# A minibinder against Hypoxic response protein 1

The starting design was an 85-residue helical minibinder that laid its first two helices against Hypoxic response protein 1 from Actinomycetes. Every structure and every effect on binding described here was computed by a model, not measured.

Target sequence: MTAPTAEKTARDLMHSGVQCVKSTETVATAAVKMRDLDVGCMPICGPDDKLIGMLTDRDIVTECVAQGKDMTMMQAGDLAHGRPAWVKSTATKDQVLALMSEHQVRRLPVIEDGKLVGMISECDLVRGLEKDDVAKFCNAVYGV

Starting binder: SLPSDEDLAFIKQIMPILLKFIKYLRREAKKIRAKGKLSKKDKKEIARLERKEQDAKGMMRIVLDVYGGDLADELFKAFKRMADQ

Folding the sequences together gives this model.
């Protein structure tokens, strides 16, 4: 028995819950959150959970530590880069994959009604998609 | 728990795709390095290829974590050795 196709969305596949660093929190606090959550990348949020940027552990190393700046004084918002890539909560798996490939990122913030509602990663896609879809994805991205 | 036969078959389907991709990237990087004198653009391209190689290794880890069960770590070490030669 097979059902008609049900298009899984970013909301269906994402790791829910807002785990972000406030723009006014220190870079040191951001590093602790990354360690405790075992992630190398976190969204930077402004008021009302609005996404204003992404912060990576590489950003901390290259733009704070390597520059001799004080992690306890620098704010996460000082490291917010340009316009972060993000997906709508209603985005399909193909739209998520296209954005990951286009922007060379392995994680995307999921936005609903202007607010950060979750994060979606390649791992979430592999866990949440059927084997045939995972194979199709791997062939499209890694096929030679 | 141990992976099912279906999960092992899937791993066997996916890993060659990733290994072939990694080897392709290494060959492309080797061609650029063979020039001897590398421009700034050449160095940037090598870095891009190396980043893609790490992404493919990351996907190997993910697929094995999802489908490999108790064998995930052992399988990853084996495929990483194959990727590294």
């Amino acid at each position: 028995m097979t059902a008609p196709t049900a298009e899984k969305t970013a909301r269906d596949l994402m790791h829910s819950g807002v785990q972000c660093v406030k723009s006014t929190e220190t870079v040191a606090t951001a590093a602790v959150k990354m360690r405790d959550l075992d992630v190398g990348c976190m969204p930077i949020c402004g008021p009302d959970d609005k996404l204003i940027g992404m912060l990576t552990d590489r950003d901390i190393v290259t733009e704070c530590v390597a520059q001799g700046k004080d992690m306890t004084m620098m704010q996460a918002g000082d490291l917010a880069h340009g316009r972060p890539a993000w997906v709508k909560s209603t985005a399909t798996k193909d739209q998520v994959l296209a954005l990951m490939s286009e922007h060379q990122v392995r994680r995307l913030p999921v936005i609903e009604d202007g607010k950060l509602v979750g994060m979606i990663s390649e791992c979430d896609l592999v866990r949440g998609l059927e084997k045939d879809d995972v194979a199709k994805f791997c062939n499209a991205v890694y096929g030679v | 728990s141990l992976p099912s036969d279906e999960d092992l078959a899937f791993i066997k389907q996916i890993m060659p795709i990733l290994l072939k991709f990694i080897k392709y990237l290494r060959r492309e990087a080797k061609k650029i390095r063979a020039k001897g004198k590398l421009s700034k653009k050449d160095k940037k391209e090598i870095a891009r290829l190396e980043r893609k190689e790490q992404d493919a290794k990351g996907m190997m880890r993910i697929v094995l974590d999802v489908y490999g069960g108790d064998l995930a770590d052992e399988l990853f070490k084996a495929f990483k050795r194959m990727a590294d030669q």

Along binder helix 1, F10, I14, I17, L18, K20, F21 and Y24 followed the target's last helix and tail, from K131 to V144. On helix 2, A56, M59, I62, V66 and Y67 covered a surface that included target C123, V126 and Y142. Binder D7 and D55 formed salt bridges with target K131 and R106, respectively. A script chose the replacements, all in the binder, and each variant was compared with the baseline, the best design up to that point.

1. F10W+F21T+Y67W changed three aromatics: F10 had touched target K131 and V134, F21 target Y142 and V144, and Y67 target K131. The set was a large predicted loss for binding. The model could not place the variant reliably, so new contacts were unknown. Two tryptophans may have crowded target K131, while threonine offered the tail less surface.

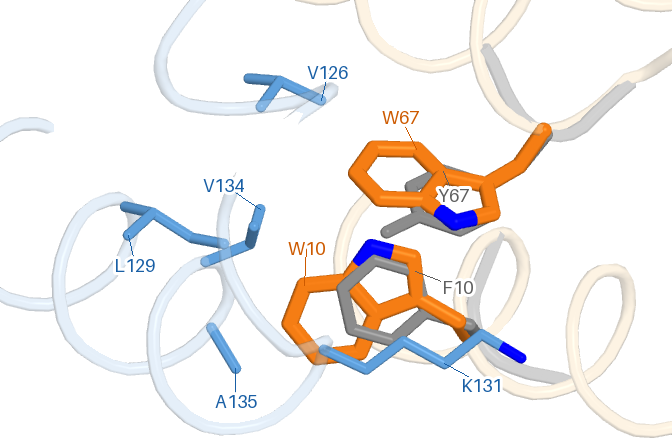
Y67W and F10W overlaid on the baseline pose, with old side chains gray, new ones orange, and target residues, including K131 and V134, blue. In every panel, a dashed line is a polar contact in that particular model; some don't hold up in repeat predictions, and the text doesn't count them.

2. D7Q+M59H+Y67I altered two neighbors of target K131, along with M59, which had nestled among target E122, V126, F137, C138 and Y142. Modelled binding dropped steeply, and no dependable pose emerged. Polar histidine probably suited that largely greasy site poorly, and glutamine could not preserve the salt bridge.

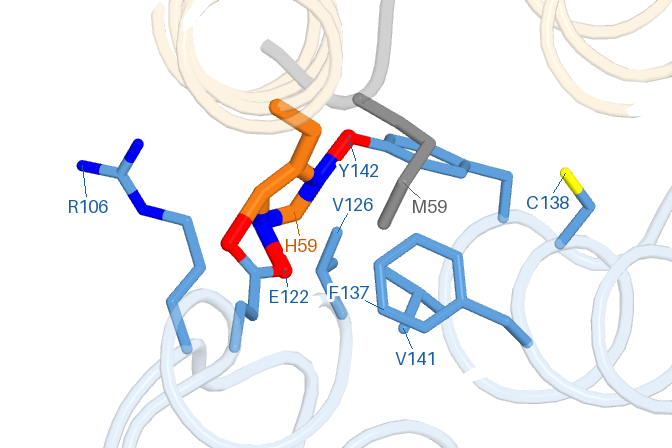
M59H among target E122, V126, F137, C138 and Y142.

3. I14D+F21Y+A56L replaced I14, which had rested on target A135 and C138, and two residues touching target Y142. According to the prediction, the binder became far worse at holding the target. Its placement was uncertain, but burying a charged aspartate where isoleucine had been was a plausible cost.

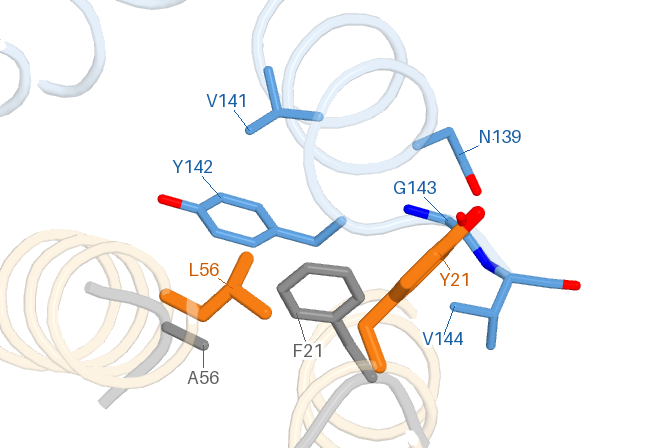
F21Y and A56L overlaid on the baseline pose near target Y142 and V144.

4. K20Y+F21I+I62L changed two residues lying against target V144, plus I62, which had met target E122, C123 and V126. This was a heavy loss for computed binding, with no trustworthy contacts to inspect. Leucine and isoleucine branch differently, so shape may have mattered, although the replacements near the target's tail could equally have been responsible.

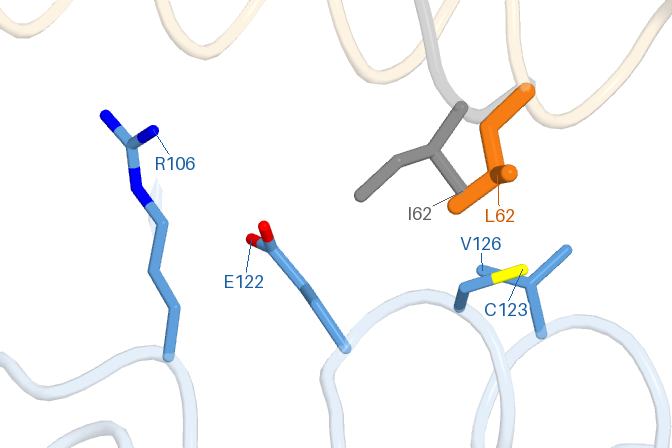
I62L beside target E122, C123 and V126.

5. In E6Y+D7N+A56L, the old E6 had grazed target K131, D7 had paired with it, and A56 had touched target Y142. Binding fell sharply in the model, leaving the arrangement unresolved. Removing two acids near a lysine probably weakened attraction, and leucine may have overfilled alanine's space.

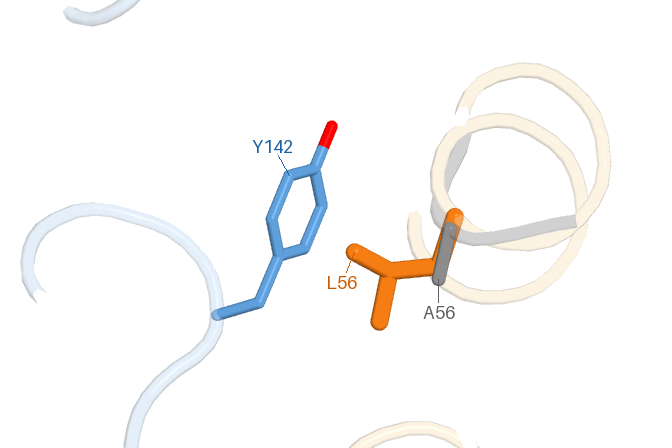
A56L overlaid on the baseline pose beside target Y142.

6. K20L+V66T+Y67S replaced K20, next to target V144; V66, against target V126 and R127; and Y67, against target K131. The prediction made this binder much worse at holding the target and gave it no settled position. Polar threonine and small serine may have thinned the nonpolar surface of helix 2.

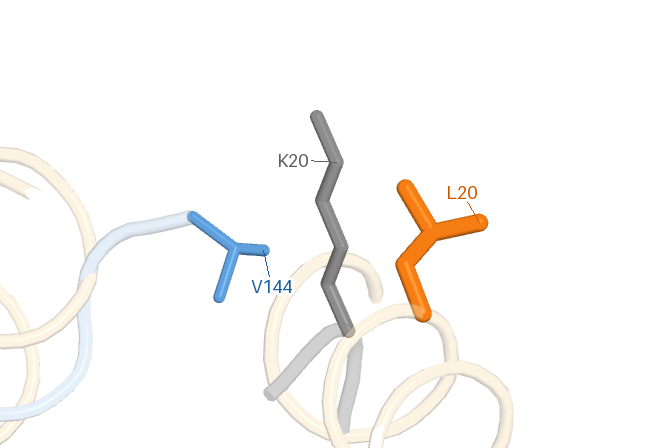
K20L overlaid on the baseline pose beside target V144.

7. Q13R+V66T+Y67T changed Q13, which had only brushed target A135, and the same helix 2 pair facing target V126, R127 and K131. It was a large predicted loss, without a reliable pose. The overlap with variant 6 pointed toward positions 66 and 67, though it could not separate them.

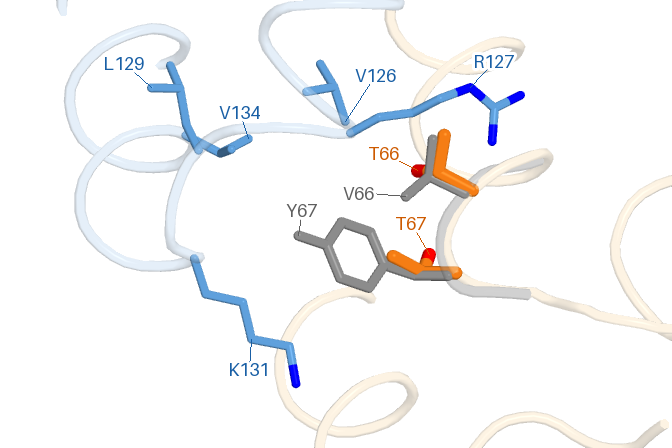
V66T and Y67T overlaid on the baseline pose near target V126, R127 and K131.

8. L18V+F21L+Y24S shrank three side chains that together had cradled target Y142 and V144. Computed binding dropped a long way, and the new contacts could not be established. The smaller residues perhaps no longer reached far enough to support the target's tail.

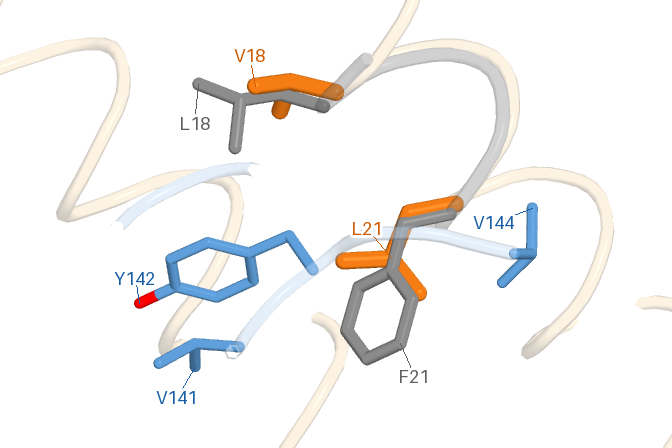
F21L and L18V overlaid on the baseline pose near target Y142 and V144.

9. Q13E+F21M+E53D replaced Q13, at the fringe of target A135; F21, against target Y142 and V144; and E53, which had no consistent partner. According to the prediction, the binder became better at holding the target, and all three replacements entered the baseline. M21 kept the contacts of F21, E13 remained marginal, and D53 still lacked a partner. Elsewhere, binder K52 gained a hydrogen bond to the backbone of target V141, while binder R51 came near target R58, a potentially repulsive pairing. Flexible, unbranched methionine may have fitted the tail better than ringed or branched residues, but its contribution was not isolated.

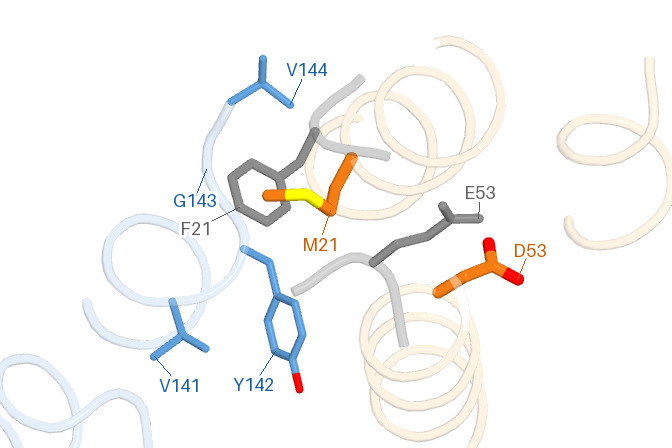
F21M and E53D with target V141, Y142, G143 and V144.

10. F10N+E13F+D55L changed F10, against target K131 and V134; E13, skimming target A135; and D55, which paired with target R106 and made a backbone hydrogen bond to target Y142. The combination was a major predicted loss against the new baseline. No clear pose remained, plausibly because an aromatic contact and a salt bridge were removed together.

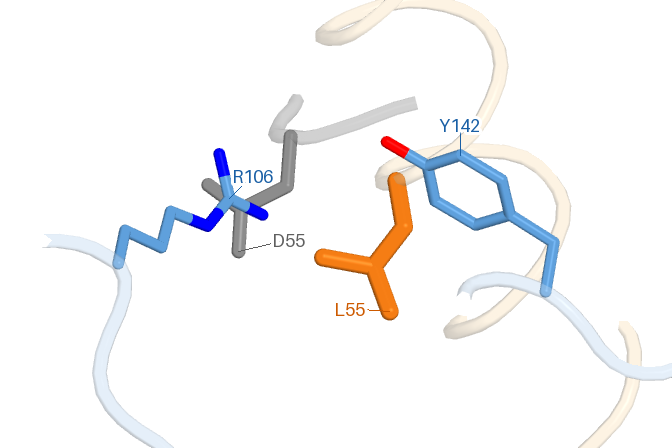
D55L beside target R106 and Y142.

11. F10P+E13Y+D55S revisited those positions, which faced target K131 and V134, A135, and R106, respectively. Modelled binding fell far below the baseline, and the complex was poorly defined. Proline may have disturbed helix 1, and serine, although polar, lacked the charge to pair with arginine.

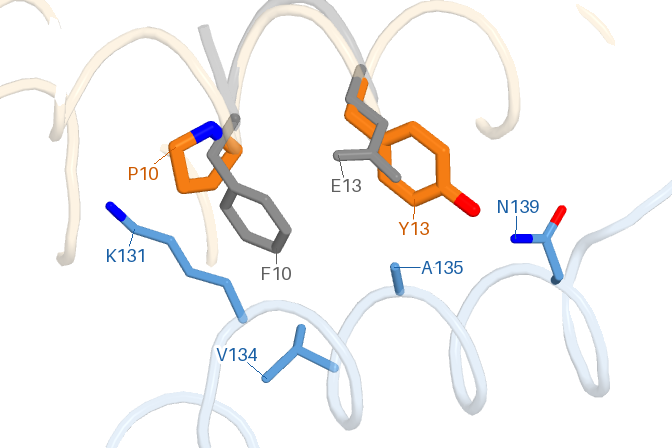
F10P and E13Y overlaid on the baseline pose near target K131, V134 and A135.

12. F10Q+I17F+D55Y replaced I17, which had touched target Y142, along with the partners of target V134 and R106. The binder was predicted to be far worse at holding the target and could not be positioned with confidence. Losing the ring at 10 and the acid at 55 could explain this, leaving the effect of I17F unclear.

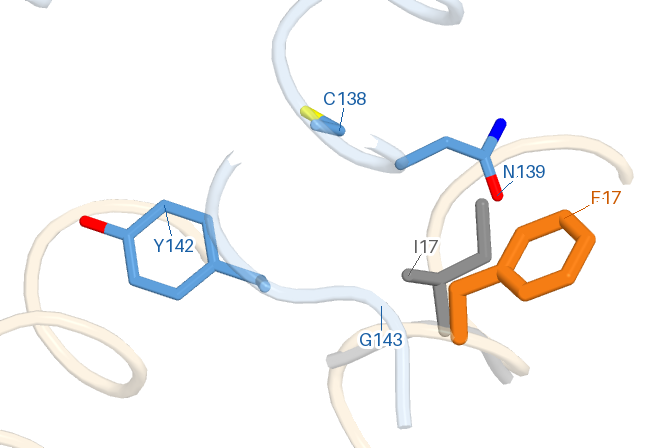
I17F overlaid on the baseline pose near target C138 and Y142.

13. F10Y+A56L+V63I enlarged F10, beside target K131 and V134; A56, against target Y142; and V63, which had scarcely reached target V126. It was a large loss for predicted binding and yielded no usable contacts. A56L had also accompanied losses in variants 3 and 5, suggesting, without proving, that room beside target Y142 was limited.

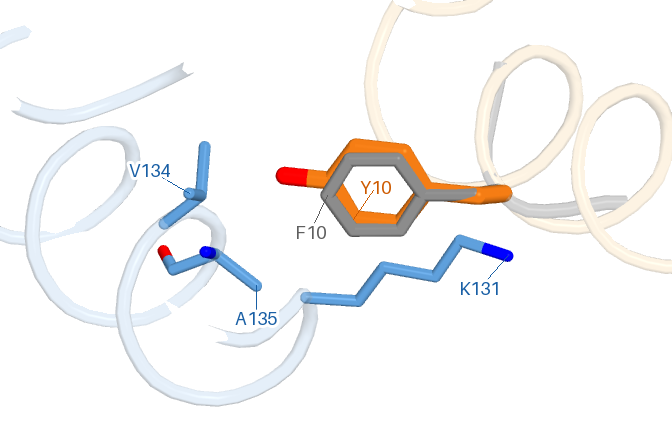
F10Y overlaid on the baseline pose near target K131, V134 and A135.

14. F10I+D55R+V63F altered the ring on target V134, the acid paired with target R106, and a valine at the edge of target V126. Binding dropped markedly, per the model, with no convincing arrangement. Reversing the charge at 55 probably turned attraction into repulsion, though the other replacements may have contributed.

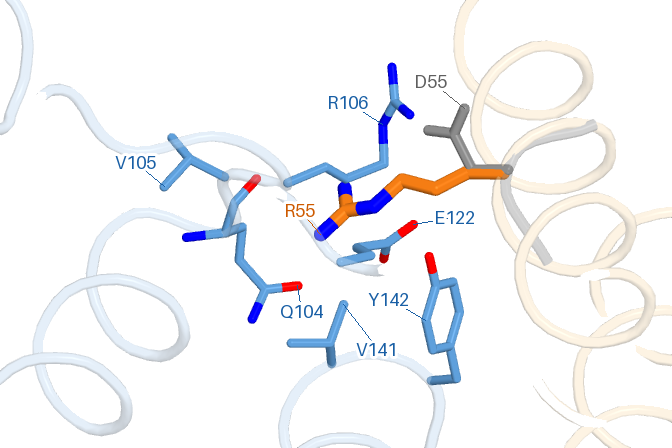
D55R overlaid on the baseline pose near target Q104, R106 and Y142.

15. F10W+A56K+I62V changed F10, on target K131 and V134; A56, on target Y142; and I62, on target E122, C123 and V126. According to the prediction, the binder held the target much less well, and its position was indeterminate. Lysine may have been too long for position 56, while tryptophan and valine could have upset the fit elsewhere.

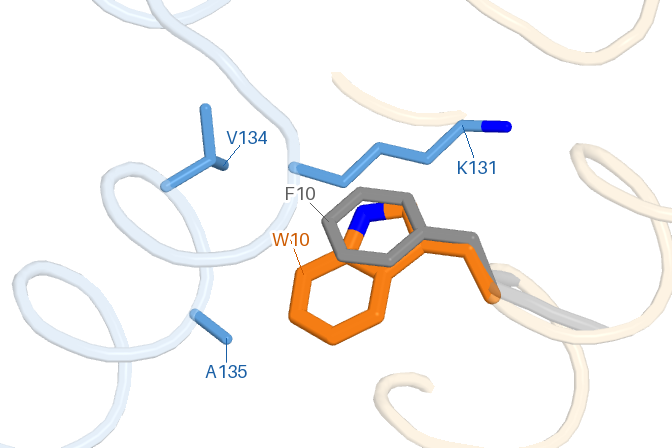
F10W overlaid on the baseline pose near target K131, V134 and A135.

16. Y24F+M59F+I62H replaced Y24, against target V144; M59, in the site lined by target V126, F137 and Y142; and I62, over target C123 and its neighbors. The set was a severe computed loss. With no firm pose, the cause stayed open, but polar histidine in place of a well-packed isoleucine was a reasonable suspect.

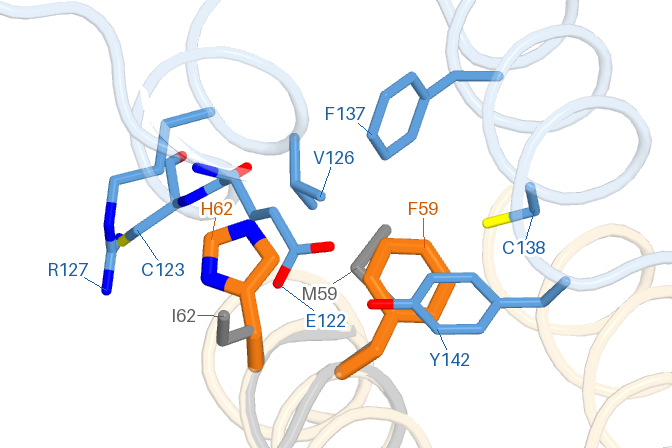
M59F and I62H overlaid on the baseline pose near target C123, V126, F137 and Y142.

17. D7N+K20L+Y67K changed D7 and Y67, both partners of target K131, and K20, by then only glancing off target V144. Modelled binding declined sharply, and no reliable contacts could be read. Removing an acid and adding a lysine probably made the surroundings of target K131 too positive.

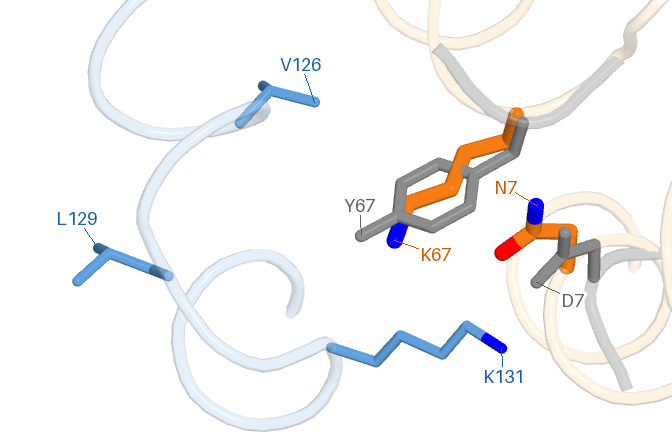
Y67K and D7N overlaid on the baseline pose near target V126, L129 and K131.

18. F10D+D55I+V66E replaced F10, on target K131 and V134; D55, paired with target R106; and V66, on target V126 and R127. The prediction left the binder far worse at holding the target, with its placement in doubt. The likely mismatch ran both ways: acids faced valines, while a hydrocarbon faced arginine.

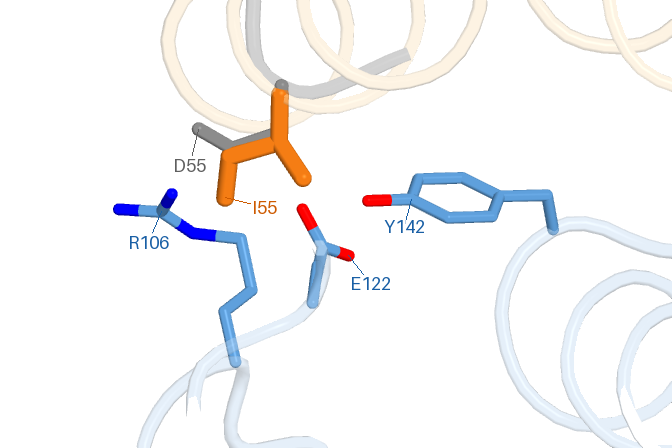
D55I overlaid on the baseline pose near target R106, E122 and Y142.

19. G58E+M59F+K77E changed M59, among target E122, V126, F137, C138 and Y142, and two residues without lasting target contacts, G58 on helix 2 and K77 on helix 3. It was a predicted gain for binding and became the baseline. E58 formed a salt bridge with target R106, F59 kept methionine's partners, and E77 stayed out of steady contact. Binder I17 shifted from target Y142 to C138, which binder L18 now touched too. The added charge pair and a fuller nonpolar site may both have helped, but since M59F had also appeared in variant 16, it could not be credited alone.

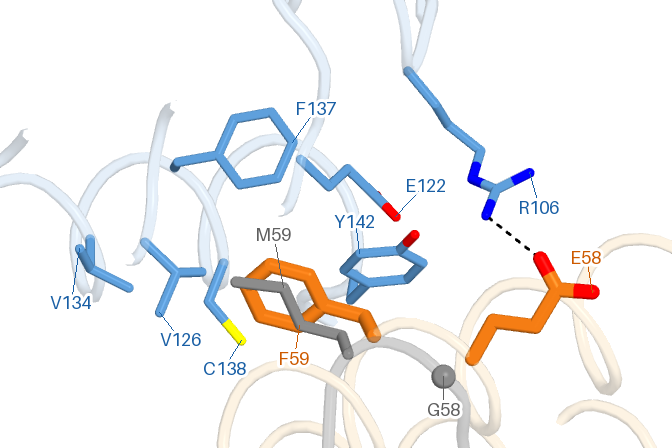
M59F and G58E with target R106, E122, V126, F137, C138 and Y142.

The best design overall was variant 19, carrying Q13E+F21M+E53D+G58E+M59F+K77E. It was predicted to bind far better than the start, and its interface was modelled with confidence.

Final binder: SLPSDEDLAFIKEIMPILLKMIKYLRREAKKIRAKGKLSKKDKKEIARLERKDQDAKEFMRIVLDVYGGDLADELFEAFKRMADQ

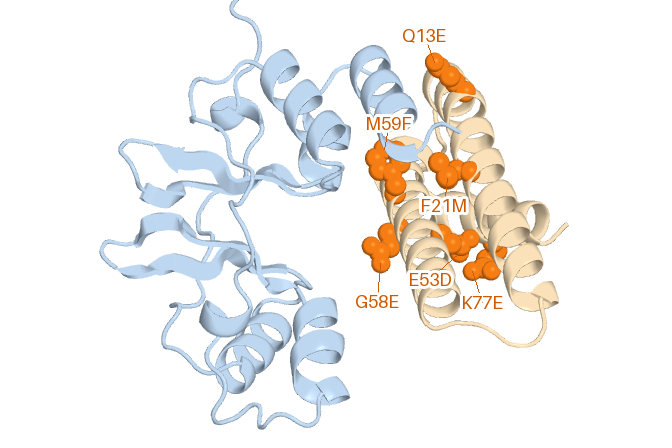
The whole final complex, with the target pale blue, the binder pale orange, and side chains that differ from the start as orange spheres.

For this target, the predictions favored a nonpolar center bordered by matching charges. At the center, binder position 59 held a large hydrophobic residue, methionine or phenylalanine, against target V126, F137, C138 and Y142. Binder I62, V66 and Y67 extended that surface over target V126, while F10, I14, I17 and L18 lined the target's last helix. Near target Y142 and V144, the favored binder combined a small alanine at 56, a flexible methionine at 21 and a tyrosine at 24. At the edges, it offered acids at 55 and 58 to target R106, an acid at 7 to target K131, and hydrogen bonds from K52 to target Q104 and the V141 backbone.

The predictions disfavored variants that removed the acids at 7 or 55, enlarged position 56, replaced F10 or Y67, or put polar groups at 14, 59, 62 or 66. Because every variant changed three residues at once, these preferences were inferred from combinations, and none was established for a single replacement.